# Substitutions in a minibinder against a DUF3055 domain-containing protein

The target is a DUF3055 domain-containing protein.

Target sequence: MEIFEKLYDEQEKVKVRFTGFTTEQTRYDFGIVYTNMFFGKPLVVCMQTGRSALLDPKDLEDSEYLKSAFKITDEKQAEDLIEFFHSAIQGVPYEPQYE

Starting binder: NRFERIVKILKRQAKSLESELGKLMAAYALRMLAKALKKAAKKMPKKEVIKYLKQLLEIAKGMDVSHIEDYINYIKRAIKKVSN

Predicted starting complex, target first:
């Protein structure tokens, strides 16, 4: 018996990228879900902390956004992540499409 | 009606969410309800639909979550489309 009214029930076959890598002084584990649920922006999850964010090309111009989203205090770490994420969001539109 | 009940639930929950993913899914729920309200405009008074869409817009404007402007813009476009 259904006990609540559905607001959504989405199914999607998507690519998911799991990547573990090191930068100069640290290690990261990310899951990246290339979904259409969020206006085409991939969902990026730090598997170590469970923190997540949507990324588009404008976000990579904003190191403060990345630092806040993943609780990064070191500017060099943010710069390393920006470099990594450039490859991960190739093809993501600069402006979302609203429907 | 059911839209009023759902809007009240979404408003209440938006104030209490702490995780970024929880906030993103709440914003997604606002978008989906706005989509349902757009469809409902074919079968219920447009003025009532616009009332609920404006309530969703106010909820979205008060949320502290990444890319909330996309959801705000979606709801604004829904209001504009229903008004036509």
């Amino acid at each position: 018996m259904e006990i609540f009214e559905k607001l959504y029930d989405e199914q999607e076959k998507v690519k998911v990228r799991f990547t573990g890598f090191t930068t100069e002084q640290t290690r990261y584990d990310f899951g990246i879900v290339y979904t259409n649920m969020f206006f085409g922006k991939p969902l990026v999850v730090c598997m170590q902390t469970g923190r997540s964010a949507l990324l588009d090309p404008k976000d990579l111009e904003d190191s403060e956004y990345l630092k806040s989203a993943f609780k990064i205090t070191d500017e060099k770490q943010a710069e390393d992540l920006i470099e990594f994420f450039h490859s991960a969001i190739q093809g993501v539109p600069y402006e979302p499409q609203y429907e | 009606n059911r839209f009023e009940r759902i809007v009240k639930i979404l408003k209440r929950q938006a104030k209490s969410l702490e995780s970024e993913l929880g906030k993103l899914m709440a914003a997604y729920a606002l978008r989906m309800l706005a989509k349902a309200l757009k469809k409902a405009a074919k079968k219920m008074p447009k003025k009532e639909v616009i009332k609920y869409l404006k309530q969703l817009l106010e909820i979205a404007k008060g949320m502290d979550v990444s890319h909330i402007e996309d959801y705000i813009n979606y709801i604004k476009r829904a209001i504009k489309k229903v008004s036509n």

All structures and outcomes described here are computed predictions; none has been measured.

## The target's two ends

The first mutant is R77W, on binder helix 4, where the arginine lies against target Y98. It is a better predicted binder than the start and becomes the running best. The tryptophan covers both target Y98 and E99, and binder K35 now reaches E99, although binder D70 and N73 lose their hydrogen bonds to Y98. The broad indole probably gives the target's tail more surface to rest on.

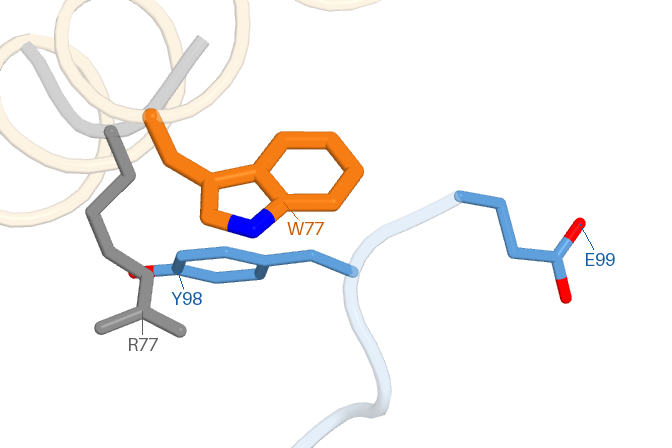
R77W beside target Y98 and E99, with the old side chain gray, the new one orange and target residues blue. The close-ups each come from a single predicted structure, whose polar contacts are dashed; the discussion ignores those that don't recur across predictions.

Next, R2N replaces a helix 1 arginine salt-bridged to target E5, and L24S replaces a helix 2 leucine resting on target L54. This mutant is expected to be a much weaker binder and is dropped. It has no reliable modelled placement on the target. Losing either the charge pair or the hydrophobic contact could be responsible.

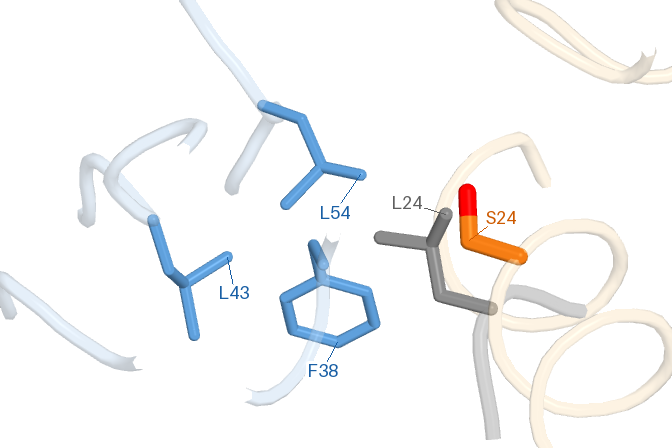
L24S with target F38, L43 and L54.

E18R reverses the charge of a binder loop residue that makes no lasting contact with the target. Predicted binding is essentially unchanged, so E18 stays. The arginine finds no partner either, which probably explains the indifference. Elsewhere, binder L10 and A29 take over from I6 against target L7.

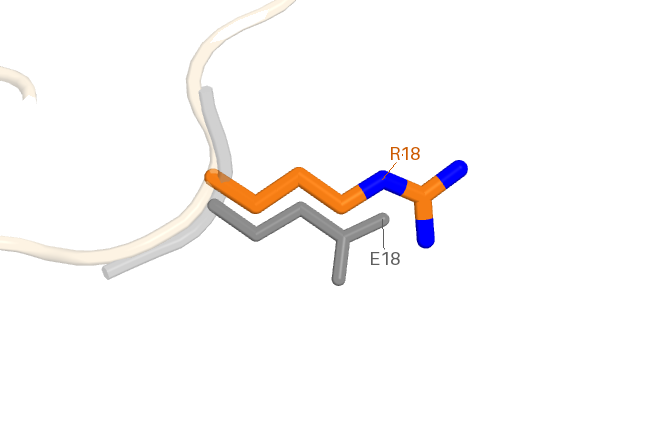
E18R, with no target residue near enough to draw.

## Around target F38, F39 and L54

E20I changes a helix 2 glutamate that grazes target S52, while Y71F removes the hydroxyl from a helix 4 ring lying on target F39. The result is a better predicted binder, and both substitutions are kept. I20 settles against target S52, A53 and A69, and F71 meets target F38 as well as F39. Binder L24 also gains F38, while binder M25 loses it. Both changes plausibly suit a largely nonpolar surface, though this mutant cannot separate their effects.

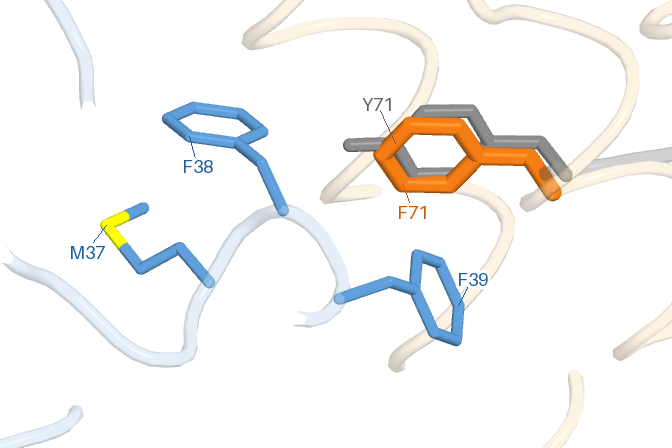
Y71F with target M37, F38 and F39.

On helix 2, L21F enlarges a leucine touching target L43, and L24E puts a charge where leucine meets target F38 and L54. A much weaker binder is expected, and both leucines stay. F21 reaches target F38, L43 and S52, but E24 retains only L54, and binder I20 loses target S52 and A53. The carboxylate may be costly to bury, or the larger ring may crowd I20.

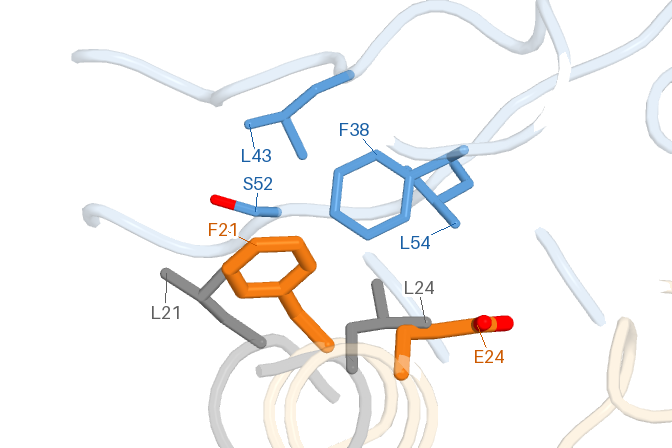
L21F and L24E among target F38, L43, S52 and L54.

H67N comes paired with Y74E. The binder's loop histidine sits against target K41 and L54 and hydrogen-bonds to target D59; the helix 4 tyrosine touches target F39 and Y98 and hydrogen-bonds to the backbone of target E99. The pair makes a far poorer predicted binder and is discarded. No dependable arrangement of the complex emerges, perhaps because both well-connected rings disappear together.

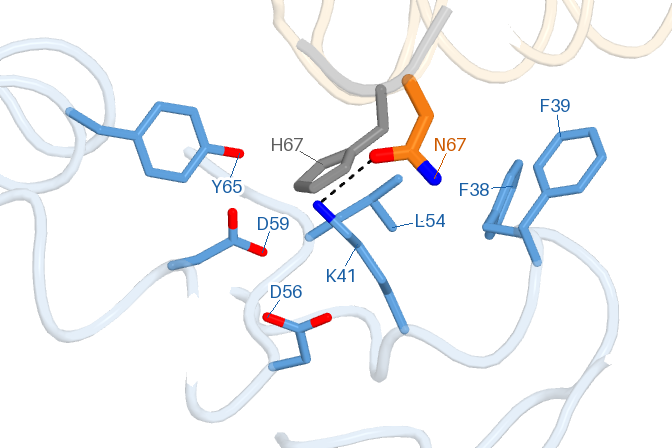
H67N with nearby target residues, including K41, L54 and D59.

H67V alone replaces that same histidine, the partner of target D59, with a small hydrophobic side chain. This mutant is expected to be a much weaker binder, so H67 remains. Valine touches target F39, K41 and L54 but cannot hydrogen-bond to D59. The salt bridge from binder D70 to target K41 also goes, as does the hydrogen bond from binder R31 to target M37. Nonpolar contact apparently cannot replace the polar network here.

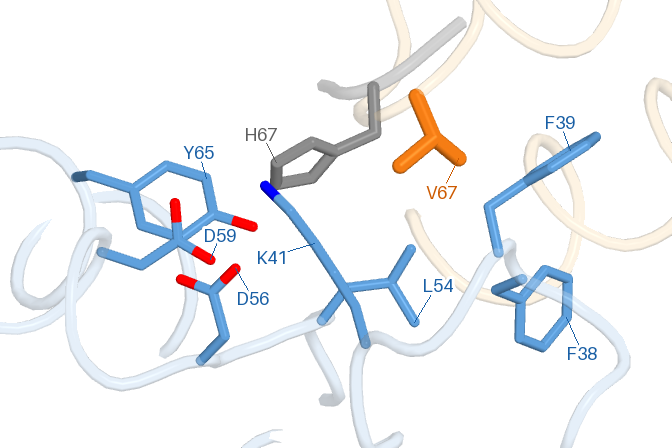
H67V with target residues including F39, K41, L54 and D59.

R31M and Y74R alter residues that both lean on target F39. Binder R31, on helix 2, also hydrogen-bonds to the target backbone at N36 and M37, while Y74 holds the target's tail at Y98 and E99. The mutant is a far poorer predicted binder and is set aside. Each new side chain keeps only F39. The lost backbone hydrogen bonds are a likely cause, though neither substitution is tested alone.

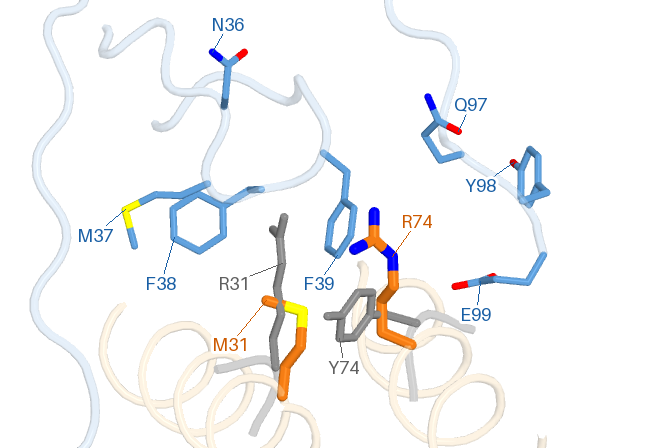
R31M and Y74R with target residues including N36, M37, F39, Y98 and E99.

## The rim and the target's N-terminal loop

L33I changes a helix 2 residue with no persistent target contact, and S66G removes a loop side chain that rests on target Y65. Together they give a better predicted binder, the new running best. I33 now meets target L7, while G66 only brushes target L54 and Y65. The gain could come from the added hydrophobic contact, or from glycine easing the backbone beside binder H67.

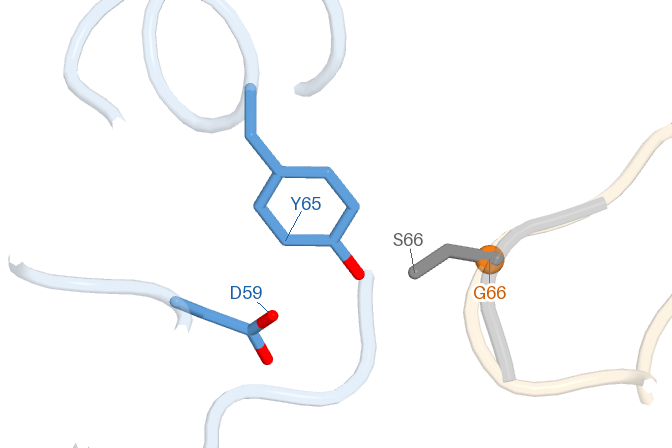
S66G with target D59 and Y65.

Y28W enlarges the helix 2 ring that lies on target Y8, E10 and M37, and F71V shrinks the side chain against target F38 and F39. The expectation is a much weaker binder, and neither is retained. The binder cannot be placed with any certainty. Tryptophan may be too bulky, or valine too short to reach the target's phenylalanines.

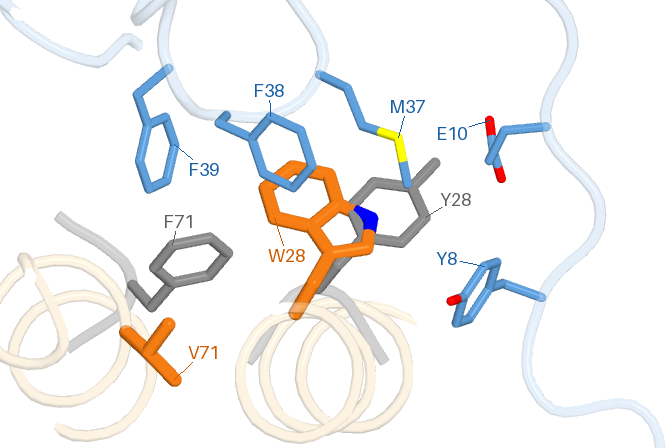
Y28W and F71V with target Y8, E10, M37, F38 and F39.

N73D adds a negative charge on helix 4, where the asparagine only skims target Y98. It is neither a better nor a poorer predicted binder, and N73 stays. The aspartate's contact is just as marginal, suggesting that this position now contributes little.

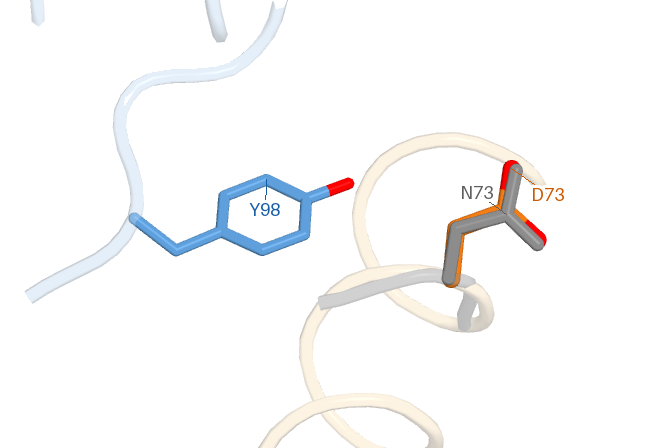
N73D beside target Y98.

E4K on helix 1 and L17A in the following loop both replace residues without a stable target partner. This mutant is expected to be a stronger binder, and both substitutions carry forward. Neither new residue engages the target, and binder M25, Y28 and A29 lose touch with target Y8, E10 and L7, respectively. The contacts do not explain the improvement.

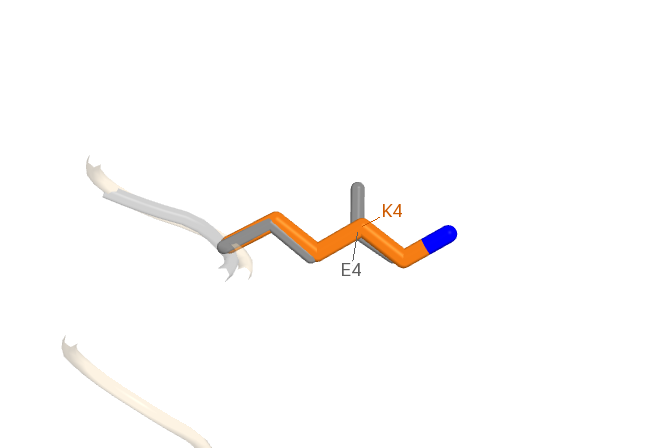
E4K, with no target residue within drawing distance.

## Helix 2 and its flanks

I20L moves the branch point of the side chain nestled against target S52, A53 and A69. It is a poorer predicted binder, so isoleucine stays. Leucine keeps the alanines but loses S52. Since these isomers are similarly hydrophobic, shape probably decides the fit.

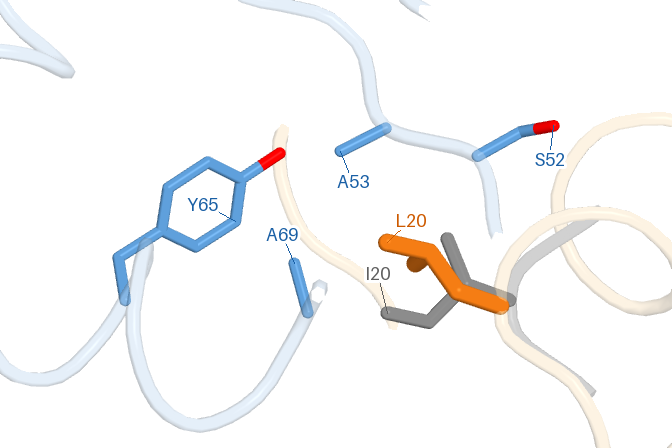
I20L with target S52, A53, Y65 and A69.

I20E returns that same isoleucine to glutamate, alongside Q13E on helix 1, where glutamine lightly touches target L7. A weaker binder is expected, and the running best stands. E13 makes no sustained contact, and E20 keeps only target A53. This fits a preference for isoleucine at position 20, although Q13E may share the cost.

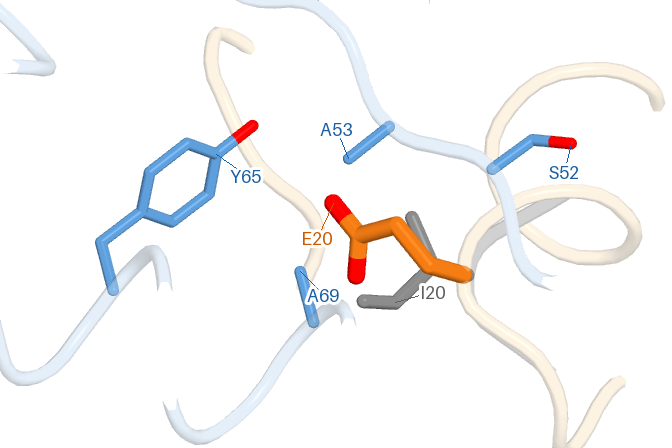
I20E with target S52, A53, Y65 and A69.

L10V shortens a helix 1 leucine lying on target L7, and W77R restores arginine where tryptophan covers target Y98 and E99. The combination is a poorer predicted binder and is not kept. V10 scarcely reaches L7, R77 touches only Y98, and binder K35 loses the salt bridge it now makes to E99. Thinner coverage at either end of the target chain could account for this.

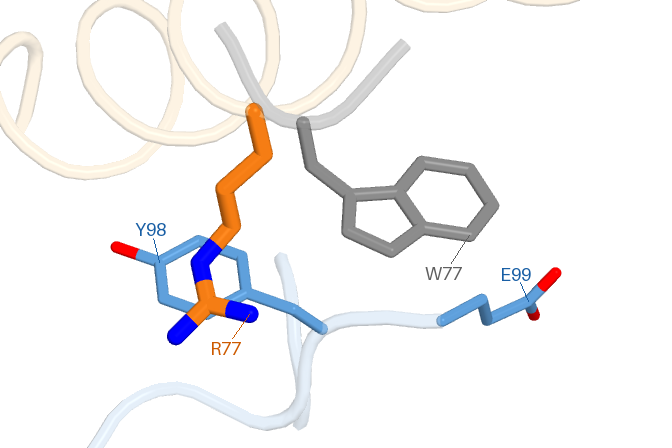
W77R beside target Y98 and E99.

R5K exchanges a helix 1 arginine salt-bridged to target E5, while Y28E replaces the ring against target Y8 and M37. This is a far poorer predicted binder, and both are dropped. K5 preserves the salt bridge. E28 touches target M37 and F38 and hydrogen-bonds to the F38 backbone, but leaves Y8, and binder I20 slips off target A53 and A69. Losing the ring seems the likelier cause, though it is not isolated.

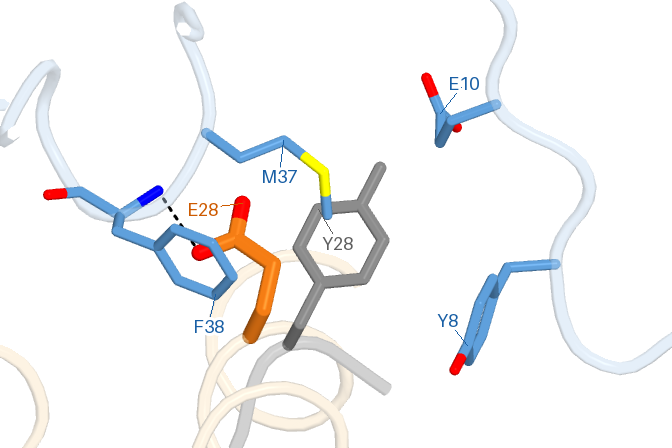
Y28E with target Y8, E10, M37 and F38.

K35P replaces the helix 2 lysine that lies along target E99 and pairs with its charge. It is expected to be a much weaker binder, so K35 remains. Proline makes no lasting target contact. Binder K81 picks up a salt bridge to E99, but binder R31 and Y74 lose their hydrogen bonds to the backbone of target N36 and E99, respectively. Proline lacks the amide hydrogen a helix relies on, so it probably distorts helix 2 as well as removing the charge.

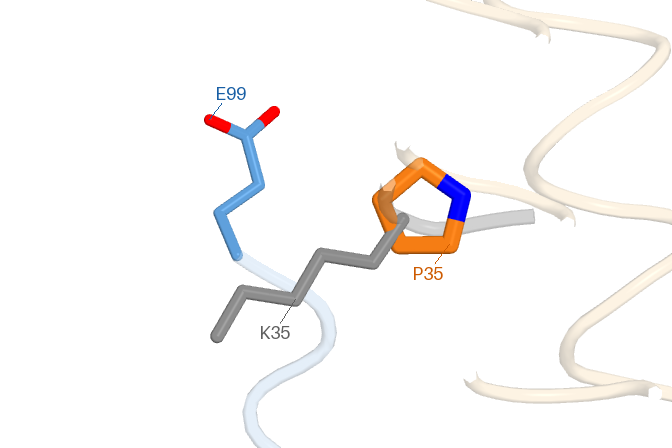
K35P beside target E99.

L24Q puts an amide where leucine meets target F38 and L54, and W77I replaces the indole over target Y98 and E99. The mutant is a far poorer predicted binder and is discarded. Q24 keeps only L54, I77 keeps only Y98, and binder K35 again loses target E99. Both losses echo earlier mutants at these positions, so each may contribute.

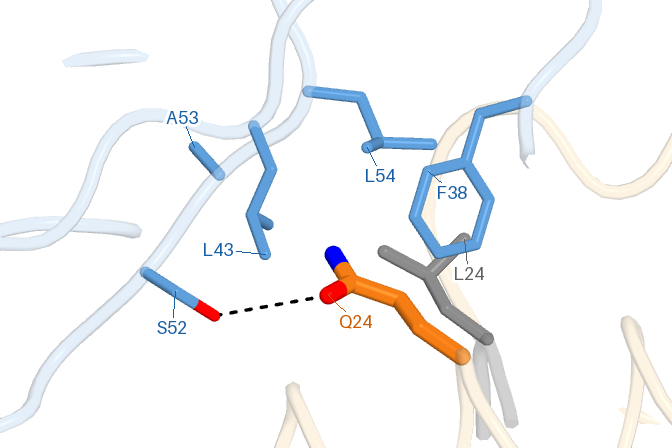
L24Q with target F38, L43, S52, A53 and L54.

## The whole interface

The overall best design carries E4K, L17A, E20I, L33I, S66G, Y71F and R77W. It is a far better predicted binder than the start, with a confidently modelled interface.

Final binder: NRFKRIVKILKRQAKSAESILGKLMAAYALRMIAKALKKAAKKMPKKEVIKYLKQLLEIAKGMDVGHIEDFINYIKWAIKKVSN

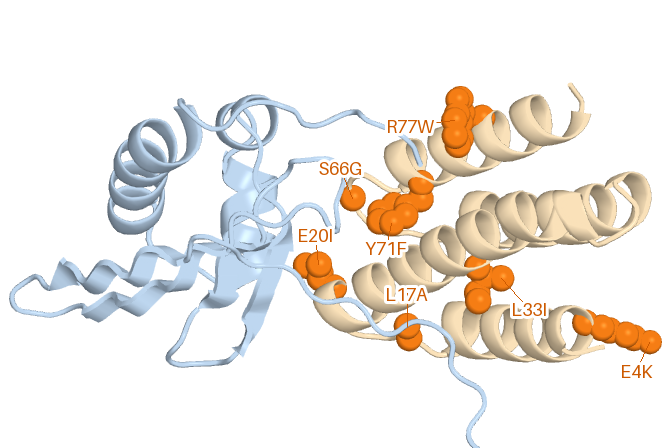
The final complex, with the target pale blue, the binder pale orange and side chains that differ from the start as orange spheres.

The predictions favor a closely fitted hydrophobic centre: isoleucine at binder position 20 against target S52, A53 and A69, leucine at 24 against target F38 and L54, and phenylalanine at 71 against target F38 and F39. Tyrosine at 28 covers target Y8 and M37, while binder I6, L10 and I33 gather around target L7.

Around this centre they favor specific polar partners: binder H67 for target D59, binder D70 for target K41, binder R31 for the target backbone at N36 and M37, and positive charges at 2 and 5 for target E5. The target's tail is best served by aromatic rings at binder positions 74 and 77 and lysine at 35.

The predictions argue against leucine at 20, valine at 67, proline at 35 and arginine at 77, each compared in isolation. Paired substitutions also suggest avoiding polar residues at 24, glutamate at 20 or 28, and loss of the rings at 71 and 74, though their individual effects are less certain.